The target was a BrnT family toxin from Pseudomonadota, or possibly one domain of it. Its binding site combined an acidic N-terminal segment, a hydrophobic patch on the β-strands and a neighbouring loop bearing a glutamate.

Target sequence: MDIEYDPAKDLANLAKHGLSLARAAELDVRAYIADDRFSEPRFRLYGYIDGEACCVAGTMRGETIRVISLRRAHAKEMRRYV

Starting antibody Fv: VH: QVQLQQSDAELVKPGASVKISCKASGYKSNVYFMHWVKQKPEQGLEWIGYIVPVMDMIKYNEKFKGKATLTADKSSSTAYMQLNSLTSEDSAVYFCKMSPKKYWGQGTTLTVSS VL: DIVMTQSQKFMSTSLGNRVSVTCKASQNIDKYLAWFQQKPGQSPKTLIYSATTRKSGVPDRFTGSGSGTDFTLTINNVQSEDLAEYFCQQSYSDTSTFGGGTKLEIK

All structures and effects here came from comparing computed models, and none was measured. Binder residues carry H: or L: for the heavy or light chain, numbered sequentially along each, while target residues have no prefix. The starting Fv served as the first lead.

Introducing H:V31I, H:K101W and L:S91N decreased predicted affinity. H:V31 had rested against M1 and V29, H:K101 had formed a salt bridge with D2, and L:S91 had touched E63. Tryptophan cannot replace that charge pairing, but the variant had no reliable placement, leaving the cause open.

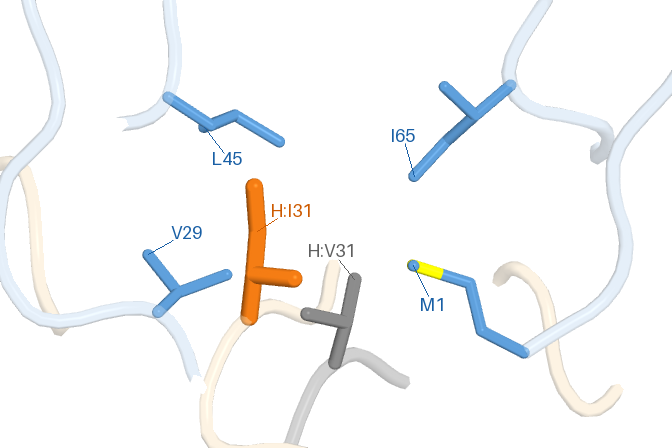
H:V31I near M1, V29, L45 and I65, with the old side chain gray, the new one orange and target residues blue. Dashes in these pictures mark polar contacts in a single prediction; the text follows the consensus of the predictions, so the two can differ.

Put simply, H:N30K, H:V54I and H:K101Y made the modelled binder stick less tightly. H:N30 had hydrogen-bonded to D28 and the V29 backbone, with H:V54 against V29. The binding mode became uncertain, perhaps because lysine overshot those short bonds or tyrosine lacked the charge for D2.

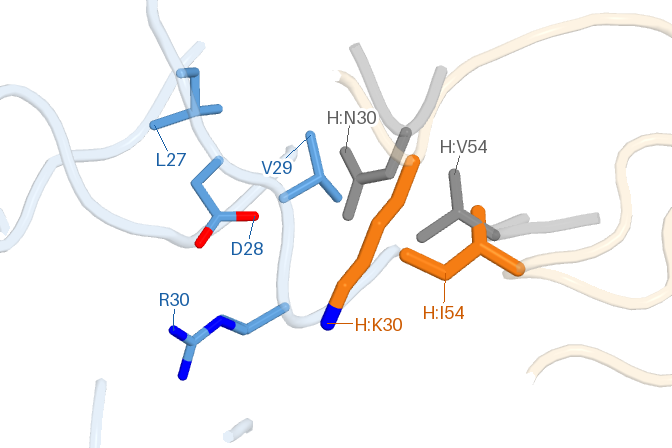
H:N30K and H:V54I near L27, D28, V29 and R30, overlaid on the earlier design's pose.

When H:M55V, H:K102N and L:K31R were made, predicted recognition deteriorated. H:M55 had reached Y32 and L45, while the lysines had paired with E63 and E4, respectively. Valine is shorter and asparagine uncharged, though without a dependable model neither could be blamed.

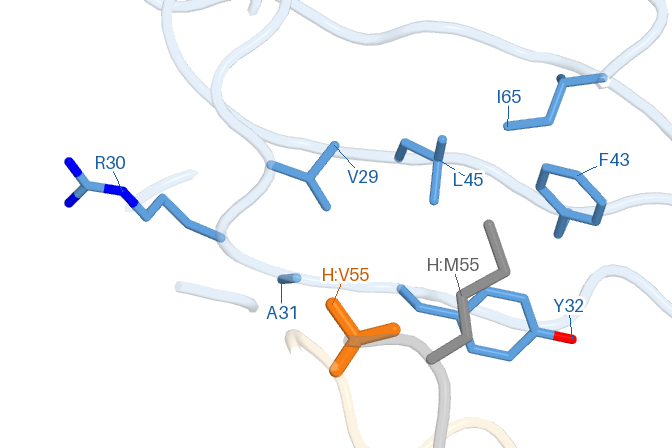
H:M55V beside V29, Y32, F43 and L45.

With H:V52I, L:S91G and L:Y92N, the binder was expected to bind more avidly. Neither residue at H:52 made steady contact, L:G91 only grazed G62 and E63, and L:N92 brushed G62 as tyrosine had. Elsewhere, H:N30 settled against V29 and H:P100 against E63, although L:Y32 lost its hydrogen bond to E4. Smaller light-chain residues may have given the target loop room. This variant became the current lead.

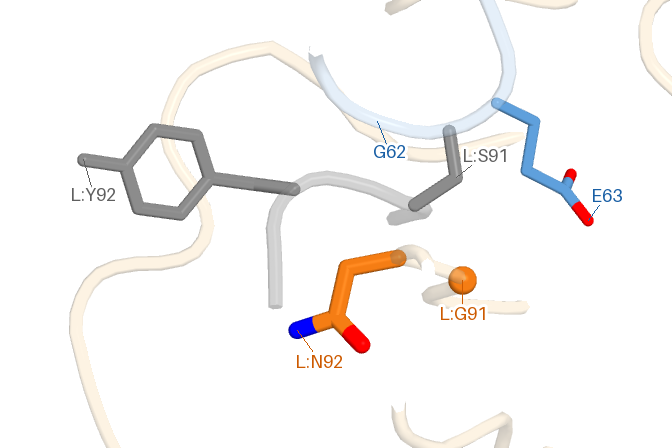
L:S91G and L:Y92N beside G62 and E63.

Adding H:K28T, H:Y32K and L:I29V lowered predicted affinity. None of these positions steadily touched the target, before or after. Around E63, H:H35 lost a hydrogen bond and H:K97 gained a salt bridge, which offered no clear explanation.

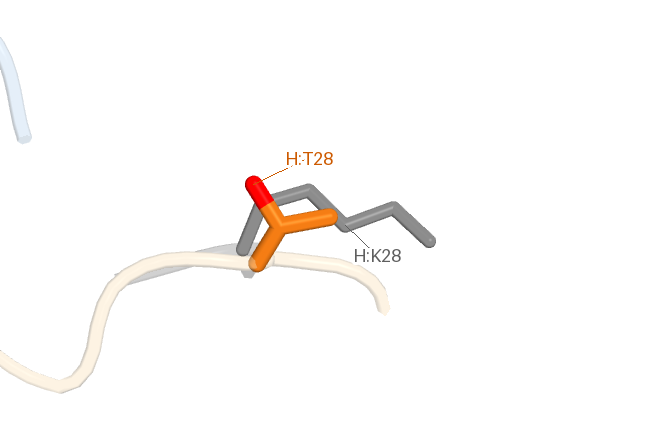
H:K28T, with no target residue close enough to draw.

H:N30Y, H:P100Y and H:K101R made the binder stick far less tightly in the prediction. The original residues had engaged D28, V29, D2 and E63, and the variant found no convincing position. Two added rings may have crowded the interface, even with the positive charge retained.

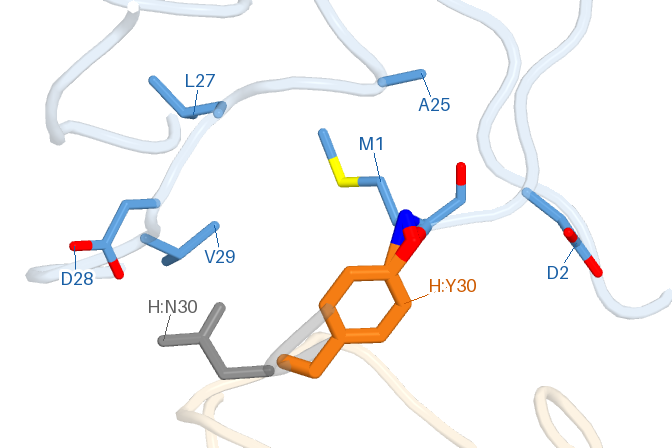
H:N30Y near M1, L27, D28 and V29.

Once H:S29E, L:Y32F and L:S93H were made, modelled recognition worsened. H:E29 kept serine's hydrogen bond to the M1 backbone but brought negative charge close to D2. L:F32 still lay against R61 and G62, and L:H93 gained contacts with M60 and the G62 backbone. Repulsion plausibly outweighed those gains.

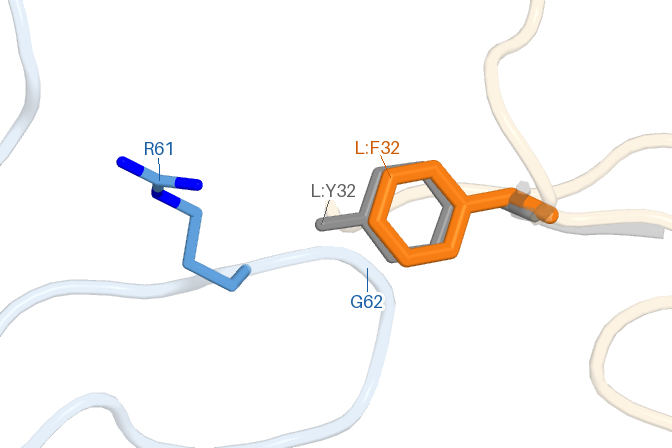
L:Y32F beside R61 and G62.

With H:F33I alone, the binder was expected to bind much less avidly. Phenylalanine had spanned M60 and E63, whereas isoleucine reached only E63, and the H:K101 salt bridge to D2 disappeared. In this setting, the ring apparently helped seat the neighbouring loops.

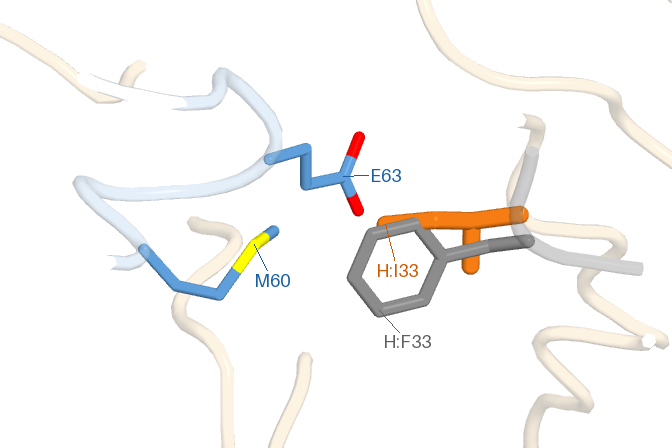
H:F33I beside M60 and E63.

Introducing H:K28T by itself left predicted affinity about the same. Neither side chain held the target, suggesting that the earlier loss involving this edit had depended on its companions. The current lead was kept.

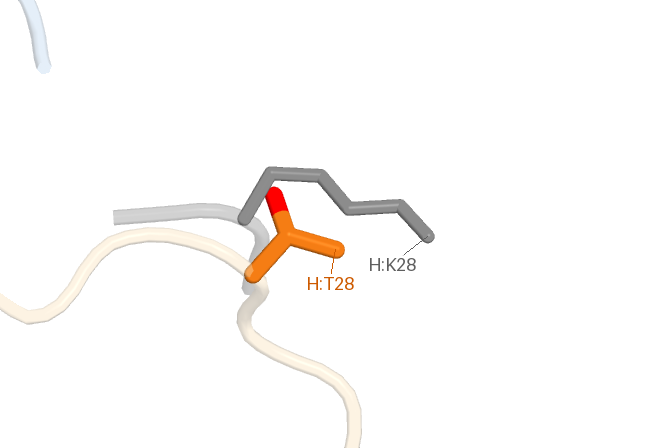
H:K28T, with no target residue within drawing range.

In short, H:F33V, H:S99E and H:K101L made the modelled binder stick far less tightly. Together they removed the ring on M60, put an acid where serine had hydrogen-bonded to E63, and deleted the charge facing D2. Each could have hurt, but no trustworthy arrangement emerged.

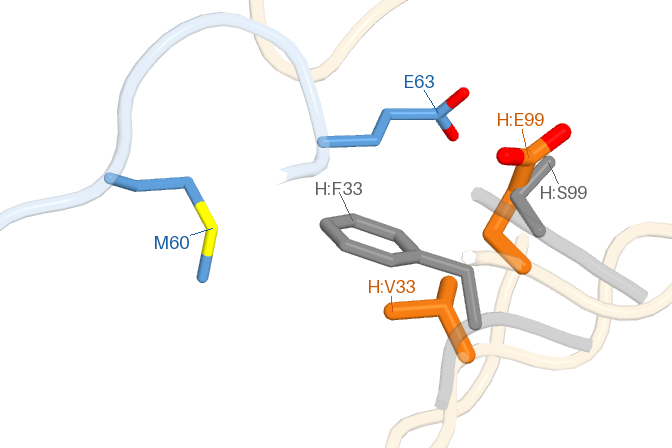
H:F33V and H:S99E near M60 and E63, overlaid on the earlier design's pose.

When H:S29G, H:F33I and L:N92Y were combined, predicted recognition declined. Glycine gave up serine's hold on M1, H:I33 again missed M60, and the restored tyrosine only skimmed R61 and G62. H:I52 now reached M60, perhaps partly compensating, but the salt bridge to D2 was lost.

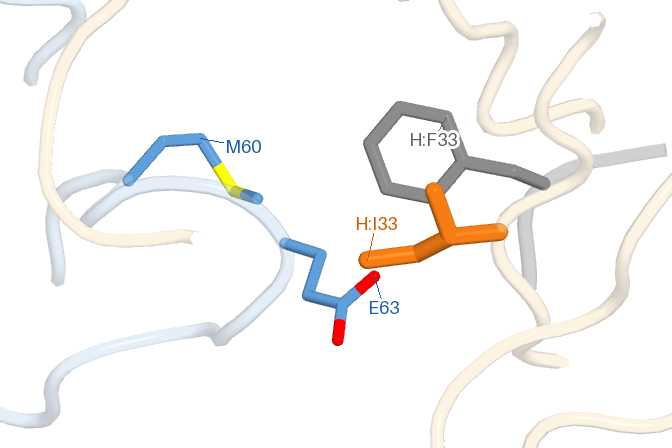
H:F33I with M60 and E63.

With H:P100V, the binder was predicted to bind less avidly. Proline had nestled against D2 and E63, while valine scarcely met E63. Its neighbours also let go, H:S99 losing its hydrogen bond and H:K101 its salt bridge. Proline's rigid ring probably kept this loop aligned with both acids.

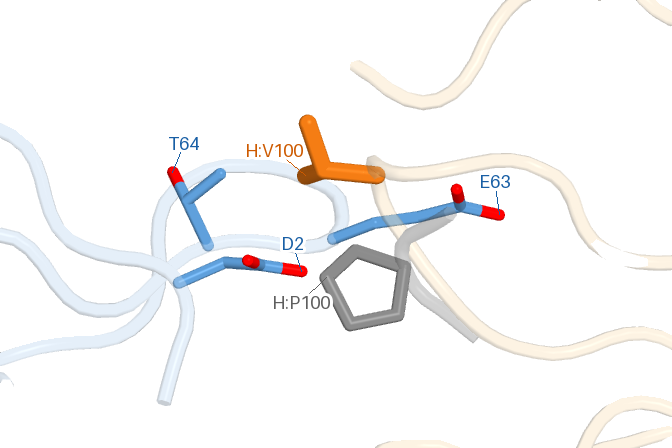
H:P100V near D2, E63 and T64.

Introducing H:Y27E, H:S29V and L:S93M decreased computed affinity. H:E27 lost tyrosine's faint touch on D2, H:V29 lacked serine's hydrogen bond to M1, and the H:K101 salt bridge broke. L:M93 gained contact with M60, seemingly too little to offset a looser grip on the N-terminus.

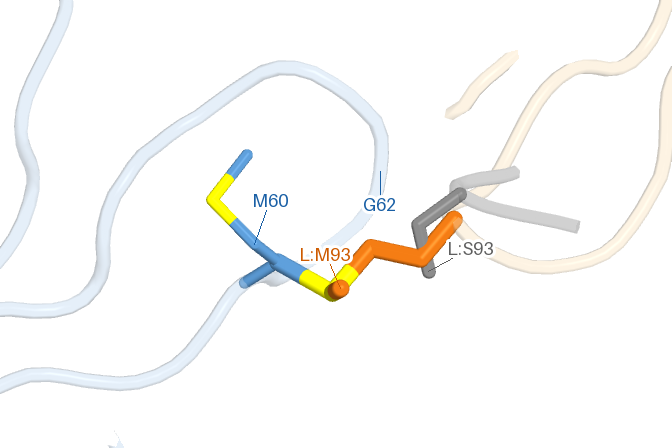
L:S93M beside M60 and G62.

Put simply, H:F33I, H:K102Y and L:I29V made the modelled binder stick more tightly. H:I33 moved from phenylalanine's contacts onto T64, H:Y102 replaced a salt bridge to E63 with a hydrogen bond, and L:V29 stayed clear of the target. H:H35 and H:S99 lost hydrogen bonds to E63, but H:Y27 now bonded to both the side chain and backbone of D2. Since H:F33I alone had been harmful, the combination probably allowed a different fit. All three edits entered the current lead.

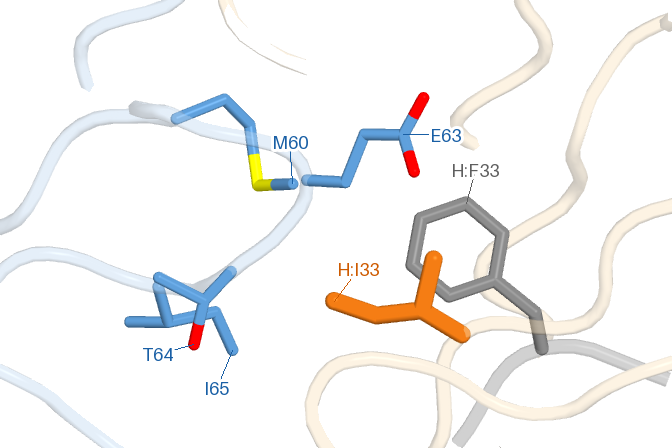
H:F33I among M60, E63, T64 and I65.

When H:S29M, H:V31S and L:S96K were made, predicted recognition deteriorated sharply. H:S29 had hydrogen-bonded to the M1 backbone, H:V31 had covered M1 and V29, and L:S96 had hydrogen-bonded to E63. No firm placement remained, perhaps because two small polar residues grew long while a hydrophobic contact turned polar.

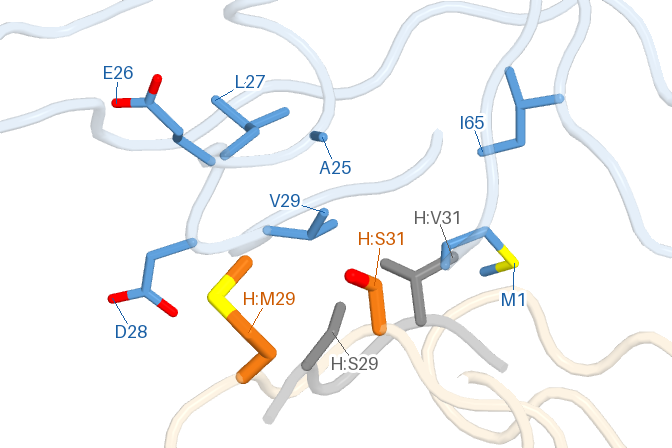
H:V31S and H:S29M near M1, L27, D28 and V29.

With H:Y32K alone, the binder was expected to bind more avidly. Neither residue made steady contact, though H:K101 gained packing against D2. The benefit was presumably indirect and dependent on context, as this edit had belonged to a losing combination on an earlier lead. It was carried forward.

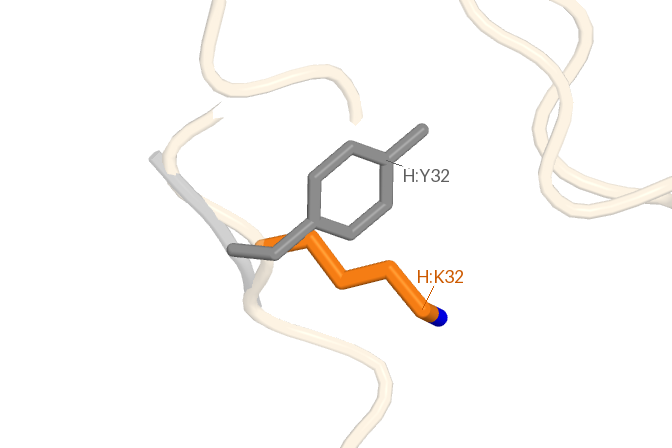
H:Y32K, with no target residue near enough to show.

Introducing H:Y27R greatly decreased predicted affinity. Tyrosine had lain against D2 and hydrogen-bonded to it, whereas arginine made no lasting contact despite its complementary charge. H:Y102 and L:S96 also lost their bonds to E63. The ring's shape and hydroxyl seemed to matter more than charge here.

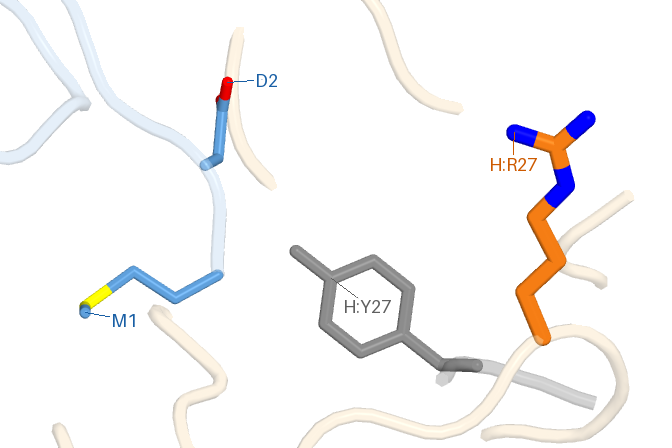
H:Y27R near M1 and D2.

Together, H:Y27R, H:I52V and L:Y32M made the binder stick far less tightly in the model. Arginine again missed D2, and valine fell short of M60, which isoleucine had reached. Methionine only grazed E4 and T64, where L:Y32 had hydrogen-bonded to E4 and lain against R61 and G62. H:Y27R alone could account for a large loss, so the others' share was unclear.

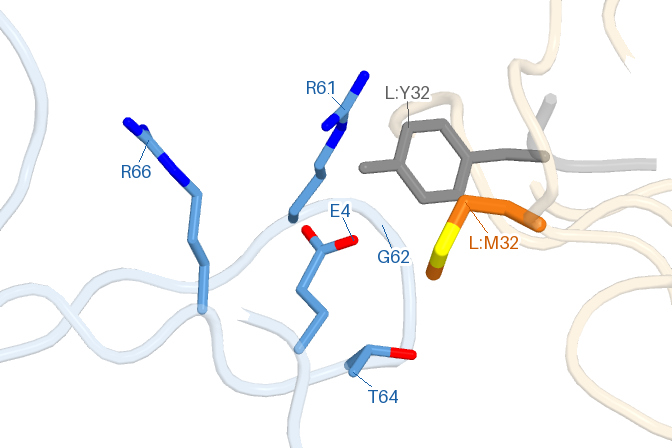
L:Y32M near E4, R61, G62, T64 and R66.

The best design overall carried H:Y32K, H:F33I, H:V52I, H:K102Y, L:I29V, L:S91G and L:Y92N. It was predicted to bind far better than the starting Fv, with a confidently modelled interface.

Final sequence: VH: QVQLQQSDAELVKPGASVKISCKASGYKSNVKIMHWVKQKPEQGLEWIGYIIPVMDMIKYNEKFKGKATLTADKSSSTAYMQLNSLTSEDSAVYFCKMSPKYYWGQGTTLTVSS VL: DIVMTQSQKFMSTSLGNRVSVTCKASQNVDKYLAWFQQKPGQSPKTLIYSATTRKSGVPDRFTGSGSGTDFTLTINNVQSEDLAEYFCQQGNSDTSTFGGGTKLEIK

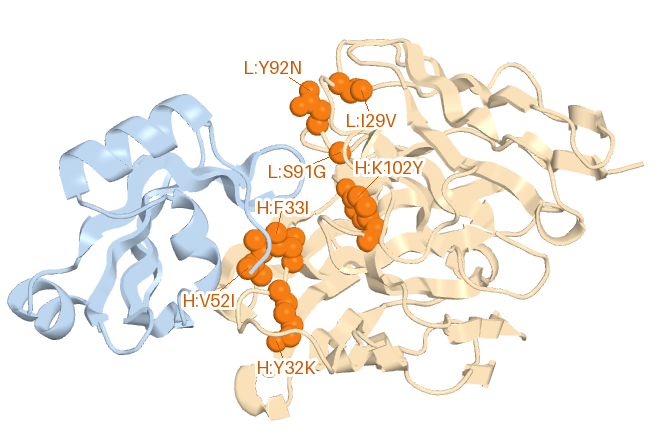
The final complex, with the target pale blue, the binder pale orange and side chains changed from the start as orange spheres.

Taken together, the predictions favored a firm hold on the acidic N-terminus: tyrosine at H:27 and lysine at H:101 for D2, proline at H:100 to shape the loop, and small H:S29 beside M1. L:K31 and L:Y32 supplied charge and a hydroxyl for E4. Along the strands, the favored design used H:N30 to hydrogen-bond to D28 and V29, with hydrophobic H:V31, H:I52, H:V54, H:M55 and H:M57 covering V29, Y32, F43, L45 and M60. E63 was well served by neutral hydrogen-bonding partners at H:S99, H:Y102, L:Q89 and L:S96.

The predictions argued against placing acids near D2 or E63, replacing H:P100, or trading the fitted H:Y27 ring for a positive charge, although the warning about acids rested on combined edits. Isoleucine at H:33 was favored only alongside H:Y102 and L:V29, so an edit's value here had to be judged in the design that carried it.